# Fitting a nanobody to a SpoVT-AbrB domain protein

A surface crowded with charges poses a chemical problem: each polar group that a binder buries gives up water and needs a suitable partner in return. The site on this SpoVT-AbrB domain-containing protein from Bacillota is such a surface, with acidic, basic and hydrophobic side chains interleaved across strands and loops.

Target sequence: MPRKNTIEFIMRLFKTTKRKVCFRDNMDRIGKLYLPLSLVDKMNISDEIIVQLAPKKSDFPTGGYVTRFVYEKETTKKIRFTEDIAEIGELGIIYISKSILEIMGLQDEIAVRVVYRQKG

Starting nanobody: QLQLVESGGGLVQPGGSLRLSCEASGFTFSDYSMYWYRQAPGKQRELVAFISDSGSTRYADSVKGRFTISRDNAKNTVYLQMNSLRPEDTAIYYCVTRRLTSDGPQSYWGKGTPVTVSS

This is the structural model for those sequences.
Amino acid sequence: MPRKNTIEFIMRLFKTTKRKVCFRDNMDRIGKLYLPLSLVDKMNISDEIIVQLAPKKSDFPTGGYVTRFVYEKETTKKIRFTEDIAEIGELGIIYISKSILEIMGLQDEIAVRVVYRQKG
Amino acid sequence: QLQLVESGGGLVQPGGSLRLSCEASGFTFSDYSMYWYRQAPGKQRELVAFISDSGSTRYADSVKGRFTISRDNAKNTVYLQMNSLRPEDTAIYYCVTRRLTSDGPQSYWGKGTPVTVSS
Repeated sequence: MPRKNTIEFIMRLFKTTKRKVCFRDNMDRIGKLYLPLSLVDKMNISDEIIVQLAPKKSDFPTGGYVTRFVYEKETTKKIRFTEDIAEIGELGIIYISKSILEIMGLQDEIAVRVVYRQKG
Repeated sequence: QLQLVESGGGLVQPGGSLRLSCEASGFTFSDYSMYWYRQAPGKQRELVAFISDSGSTRYADSVKGRFTISRDNAKNTVYLQMNSLRPEDTAIYYCVTRRLTSDGPQSYWGKGTPVTVSS
């Protein structure tokens, strides 16, 4: 269950590349998210993930891959953020729609959580 | 072939200054954001500062007011001026850029330049 100041999105498998697995939000509120194979394996991810957005990492429950991004630059419909803790096999970049950021009242930084969606 | 080569690291006393340089080749330097990350012993690699292709900058809170990132597009070089250095600034400093590829974002890391702040 996400906390009250979080927003979450189900993202579905779009393609697999040589080094990454790409997930897509059907409404394009979050840009295509490429997860390194090492992270996919570590989290036992298959065809769906849940991506949660919050103001701070402390807004998330325990578990999942939790990280923080900082504003990098504006594009036409989205803001590009860069990951402020970067390890080999991390996300690196995320694109988030300006409308979602407006709704959340966020500008300069955002916490992101990626979790495995349990099989039914 | 994309290359990033850092220089300027060394041993310095607390309160001292260092200027790091990163020479870039193999891509159109002026089109890309450039980043400095650092990794202290036992810690993860953390963002220190970046400068966008348009010159906009951002700094980690721990270095604001002490560090300045800049770029010289004619020399394909990004700089990190580090003033008022503290022991907690001790780390390997990495020059980074990121490119969007057909397989998504790809990060390119320099080899790093060590900085030690110690009395």

All structures here are modeled, and every effect on binding is predicted from them rather than measured. Residues are numbered sequentially along each chain, without an antibody numbering scheme. Each variant is built from and compared with the reference, the best design so far.

## The target's strands and their flanks

Introduce Y35D and what you get is a steep decline in predicted binding. In CDR1, Y35 hydrogen-bonds to target E72 and R80 and rests against E72 and T82. With aspartate, the model finds no reliable binding arrangement. A plausible cause is the new negative charge near E72.

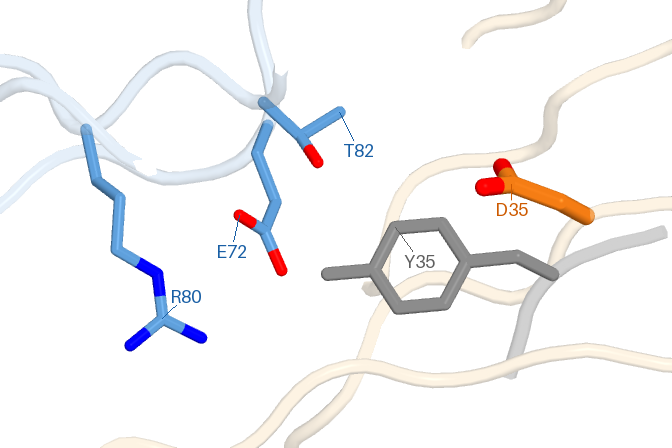
Y35D beside target E72, R80 and T82, with the old side chain gray, the new one orange and target residues blue. Each close-up shows one of several predicted models, with close polar atoms joined by dashes; the text counts only contacts that most of the models share.

The binder is changed by R58S, with no net effect on computed binding. This CDR2 arginine lies against target V70 and D108, whereas serine keeps no lasting contact. Binder R98 gains a salt bridge and S107 a hydrogen bond to target E90, which may offset the loss.

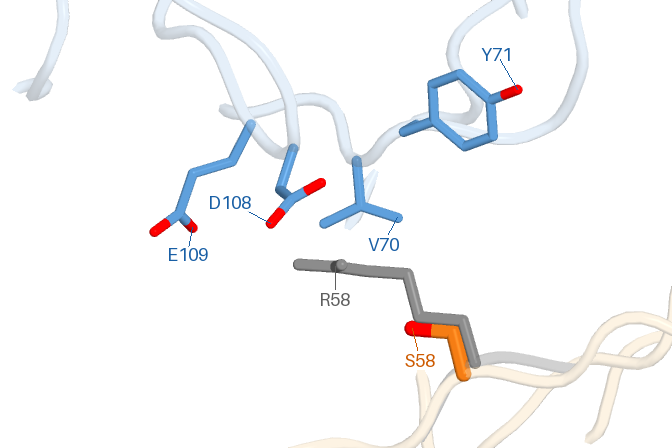
R58S near target V70, Y71, D108 and E109.

P105F: modeled binding deteriorates sharply against the reference. In CDR3, P105 nestles against target Y34 and I93 while its backbone hydrogen-bonds to K20. Phenylalanine leaves no credible complex, perhaps because it is too large or releases proline's constraint on the loop.

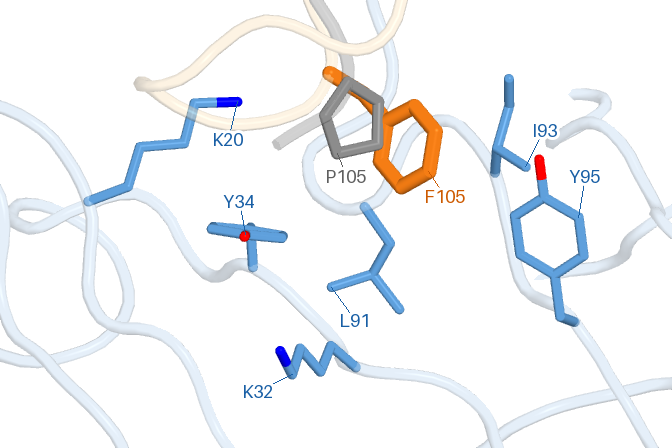
P105F among target residues including K20, Y34 and I93.

L100M is best read as a non-event for predicted binding. The CDR3 leucine grazes target Y95, and methionine only brushes I93 and Y95, consistent with a peripheral position.

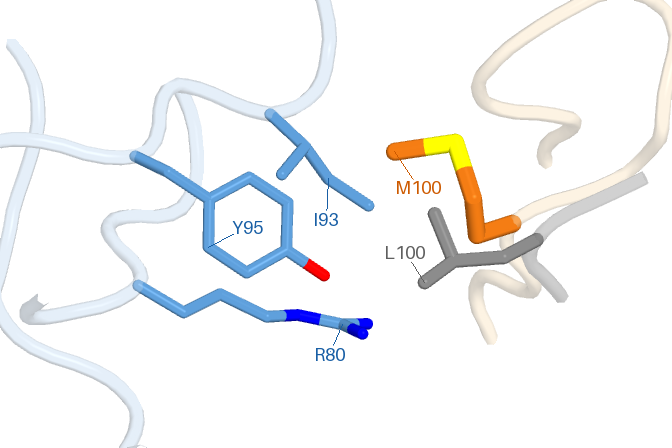
L100M near target R80, I93 and Y95.

Introduce P105L and the result is a large drop in expected binding. No dependable arrangement replaces proline's contacts with target K20, Y34 and I93. Since aliphatic and aromatic replacements fare alike, hydrophobicity alone seems insufficient here.

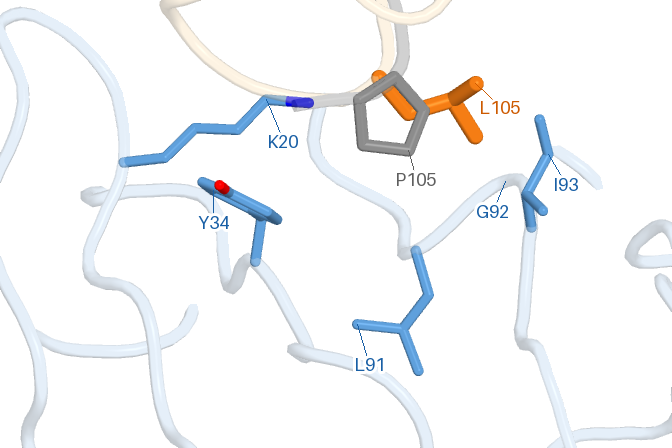
P105L laid onto the earlier design's pose, near target K20, Y34 and I93.

## The V70 patch and the binder's loops

The binder is changed by R58Y, and predicted binding is enhanced. Tyrosine keeps the contact with target V70 and gives up D108. Elsewhere, binder R45 settles against target A86, binder R98 pairs with target E90, and binder F50 leaves target Y71. The E90 salt bridge also appears with serine, without benefit, so the ring's fit against nonpolar V70 is the likelier explanation. This variant becomes the reference.

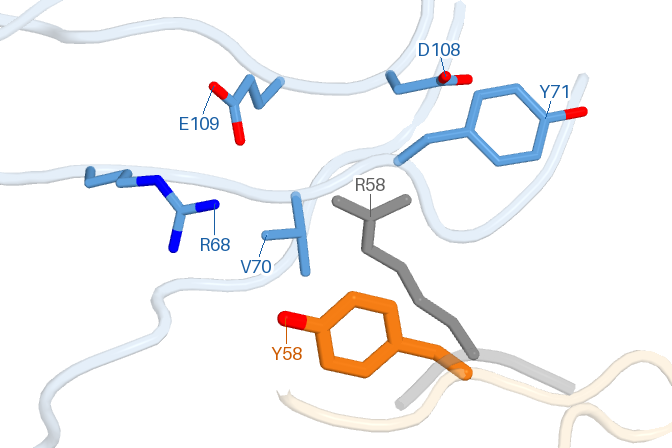
R58Y near target R68, V70, Y71 and D108.

D31S+L100M: computed binding improves over the reference. Position 31 in CDR1 has no stable target contact before or after, M100 merely skims target Y95, and binder D103 loses its packing against target T17. These contacts do not explain the gain. L100M alone is neutral in the starting design, but D31S is never isolated, so credit stays with the pair. Both swaps are carried forward.

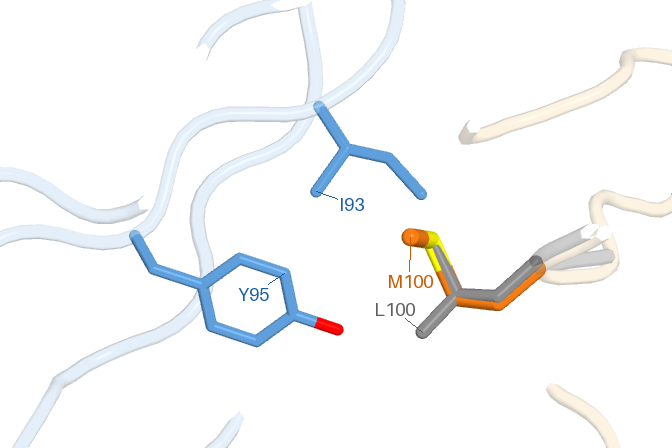
The L100M swap beside target I93 and Y95.

R98H amounts to a heavy loss for predicted binding. The CDR3 arginine hydrogen-bonds to target T82, forms the salt bridge with E90 and lies along G92 and I93. Histidine, shorter and mostly uncharged, retains only I93. Binder Y35 and Y37 also lose contacts, suggesting that arginine's reach and charge help seat the wider interface.

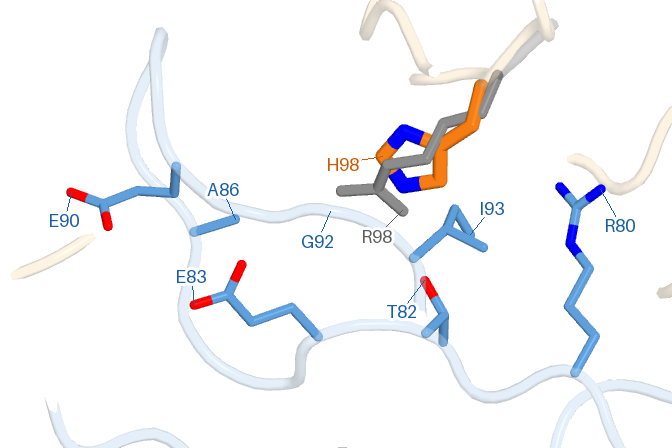
R98H among target residues including T82, E90, G92 and I93.

Introduce Y58R+D103S and you get a severe decline in modeled binding. R58 trades the ring's contact with target V70 for a hydrogen bond to the Y71 backbone and a salt bridge with D108. In CDR3, D103 hydrogen-bonds to target T17 and the K18 backbone, whereas serine simply leans on T17. Contacts shift elsewhere too, with binder Y35 losing its bond to target R80. Either swap, or both, could be responsible.

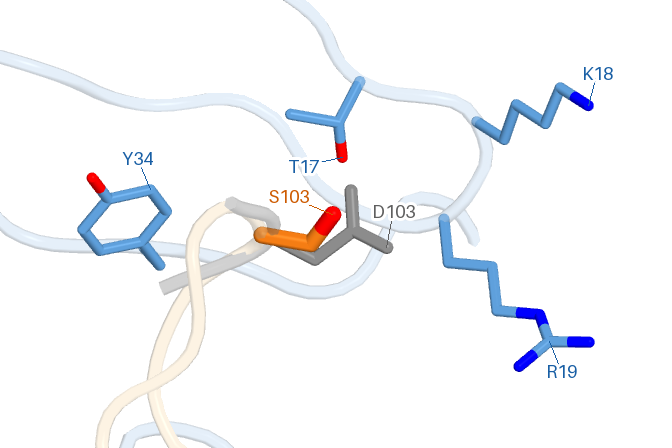
The D103S swap near target T17, K18, R19 and Y34.

## Along the strand bearing target E72

The binder is changed by S52T, and what follows is stronger predicted binding. The CDR2 serine has no persistent target contact, and threonine only just reaches target E72. Its extra methyl group may fill space or steady the loop, though so faint a contact settles little. T52 joins the reference.

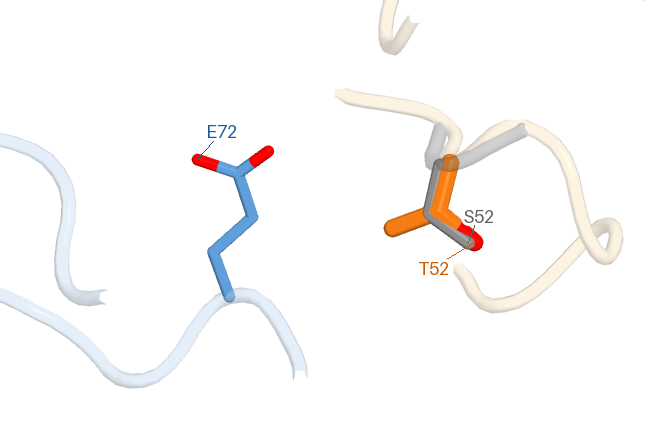
S52T beside target E72.

S33I: expected binding weakens relative to the reference. The CDR1 serine hydrogen-bonds to target E72, while isoleucine can only press against it. Covering a carboxylate while removing its polar partner probably accounts for the cost.

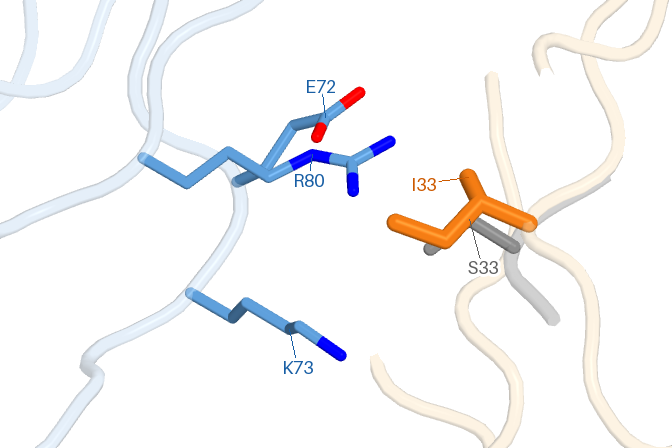
S33I near target E72, K73 and R80.

S33D reads as a non-event for computed binding. Aspartate loses serine's hydrogen bond and brings a like charge close to target E72, but it also forms a salt bridge with target K73. Attraction and penalty appear to cancel, and the reference keeps serine.

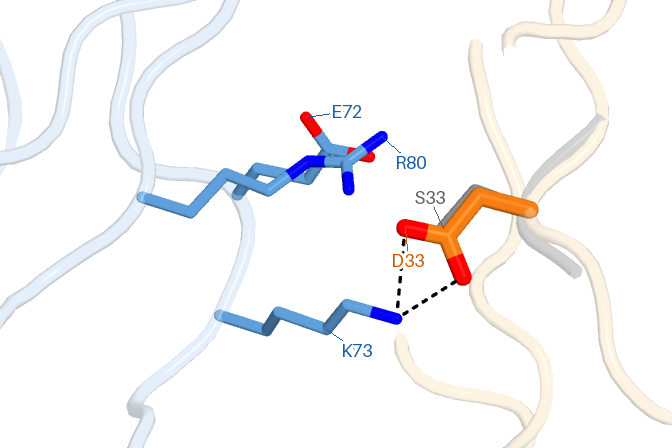
S33D near target E72, K73 and R80.

Introduce Y35S and there is no real shift in predicted binding. Serine gives up tyrosine's contacts with target E72, R80 and T82. Possibly in compensation, binder Y37 meets target I85, binder F50 meets target V70, and binder R98 bonds to the backbone of target E83. The ring thus seems dispensable in this background, which points to charge as the trouble with Y35D. Y35 stays in the reference.

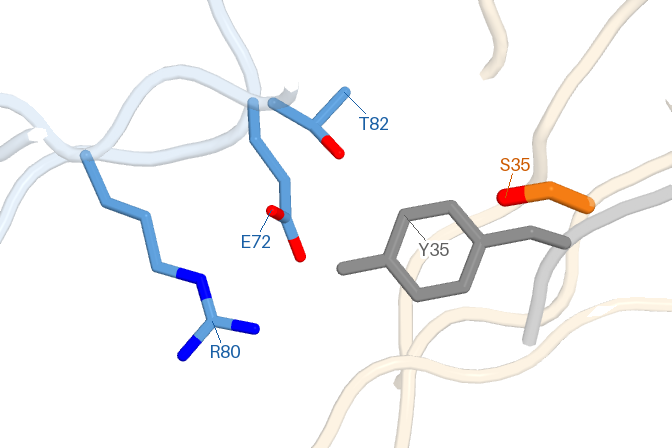
Y35S beside target E72, R80 and T82.

The binder is changed by Y58F, with no net effect on modeled binding. Both rings rest on target V70, so the aromatic surface seems to matter more than the hydroxyl. Tyrosine is retained.

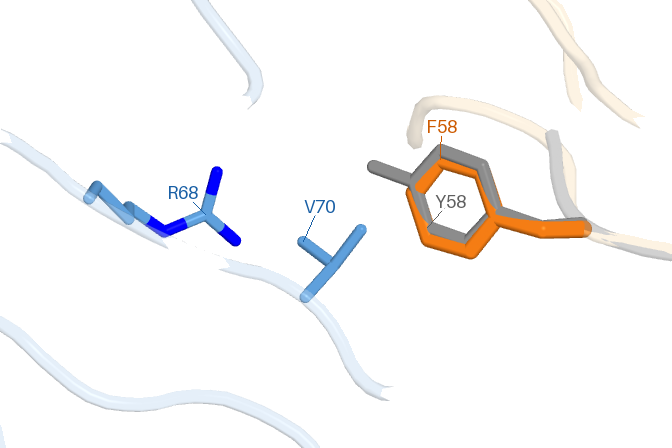
Y58F beside target R68 and V70.

## The target's basic loop and the central strands

Q106E: predicted binding holds steady against the reference. The CDR3 glutamine hydrogen-bonds to target R19, whereas glutamate only grazes R19 and K20. Opposite charges lie near each other without forming a salt bridge, and the swap is not kept.

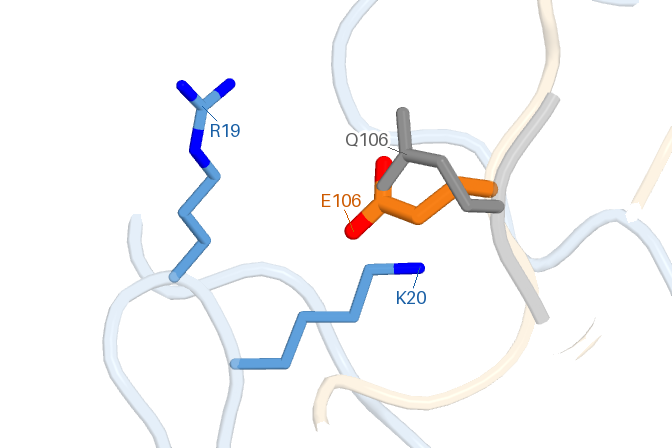
Q106E beside target R19 and K20.

P105L, applied to the present reference, is a major loss for computed binding. Proline's contacts with target K20, Y34 and I93 again give way to an uncertain complex. The gains made elsewhere do not rescue this swap.

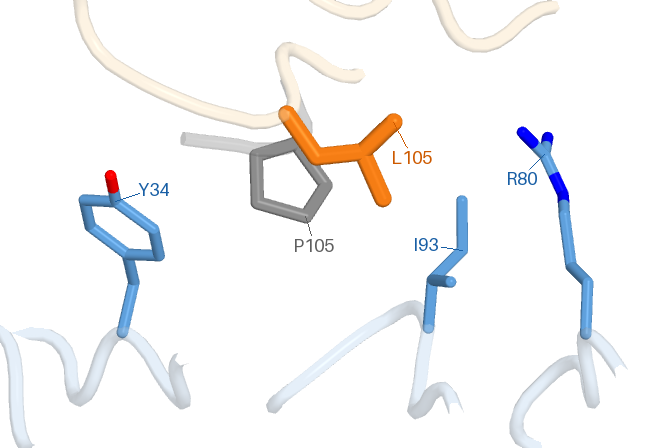
P105L laid onto the earlier design's pose, near target Y34, R80 and I93.

Introduce Y35T+D103L and what you get is a large decline in expected binding. Threonine holds none of tyrosine's contacts. In the reference, binder D103 hydrogen-bonds to target T17 and the K18 backbone and forms a salt bridge with R19; leucine merely brushes T17, K20 and Y34. Binder R45 also loses its backbone bond to target A86. The tolerance of Y35S casts suspicion on D103L, but neither swap is tested alone.

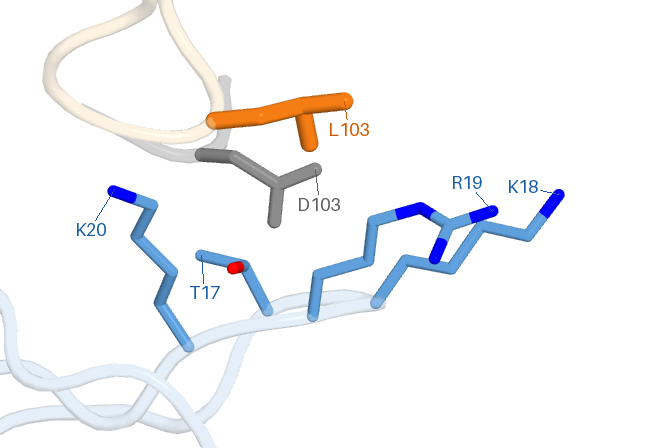
The D103L swap near target T17, K18, R19 and K20.

The binder is changed by T52D, and predicted binding is impaired. Threonine lightly touches target E72, and aspartate lightly touches both E72 and K73. Unlike aspartate at binder position 33, it makes no salt bridge with K73, so repulsion from E72 may go uncompensated.

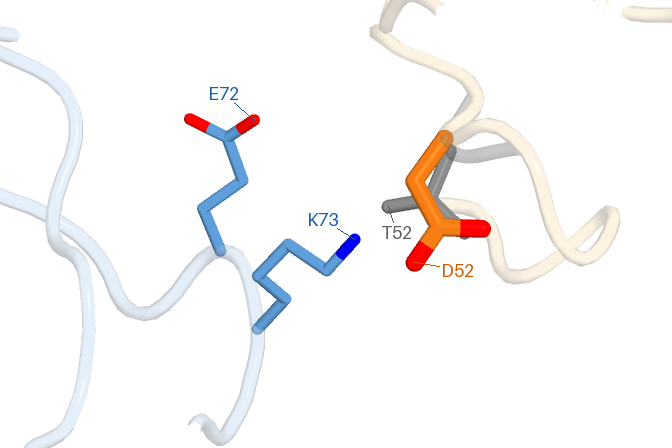
T52D beside target E72 and K73.

G104M counts as a loss for modeled binding. The CDR3 glycine scarcely meets target Y34, while methionine lies against R19, K20 and Y34. However, binder D103 loses its hydrogen bond to target T17 and its salt bridge with R19, and binder R45 loses packing against target A86. The added bulk seems to displace interactions worth more than those it creates.

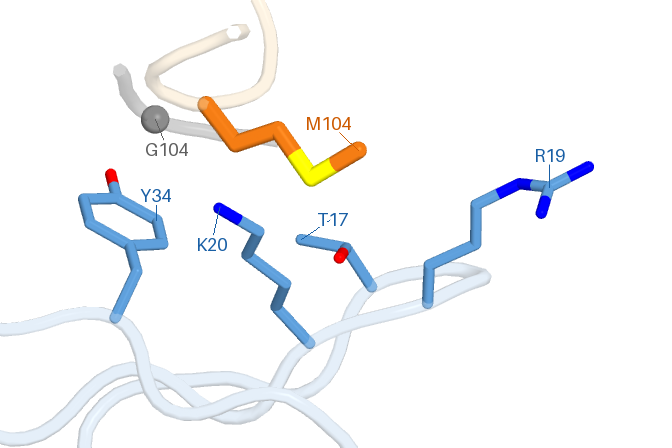
G104M among target T17, R19, K20 and Y34.

## The assembled interface

The best design carries D31S+S52T+R58Y+L100M. Its interface is modeled with confidence, and its predicted binding is far better than that of the starting nanobody.

Final sequence: QLQLVESGGGLVQPGGSLRLSCEASGFTFSSYSMYWYRQAPGKQRELVAFITDSGSTYYADSVKGRFTISRDNAKNTVYLQMNSLRPEDTAIYYCVTRRMTSDGPQSYWGKGTPVTVSS

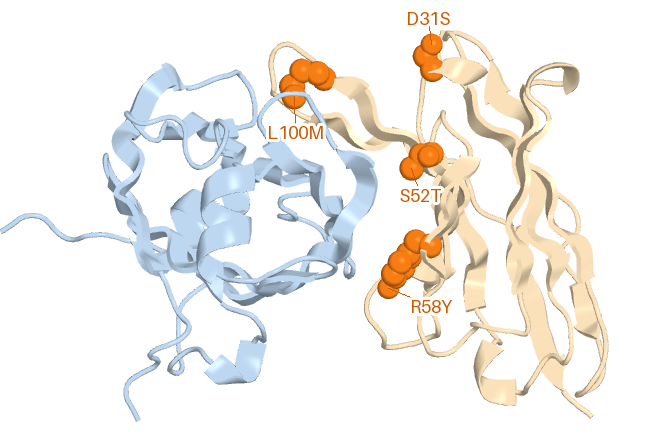
The whole final complex, with the target pale blue, the binder pale orange and side chains that differ from the start as orange spheres.

The predictions favor a CDR3 with a long, positive side chain at 98 to reach target T82 and E90, glycine at 104, and proline at 105 against target Y34 and I93. Aspartate at 103 appears to suit the target's T17 to R19 loop, although it is only ever replaced in paired swaps. Framework residues Y37, Q44, R45, L47 and W109 hold the target's E83 to E87 stretch, partly through backbone hydrogen bonds, and no variant tests them.

In CDR2, the models prefer an aromatic ring at 58 against target V70 and threonine at 52 near target E72. In CDR1, position 33 does best with a side chain that finds a polar partner, while 35 accepts tyrosine or serine. S31 and M100 are favored as a pair.

The predictions argue against an acid near target E72 without a compensating salt bridge, a hydrophobic replacement for binder S33, histidine in place of R98, and bulky side chains at 104 or 105.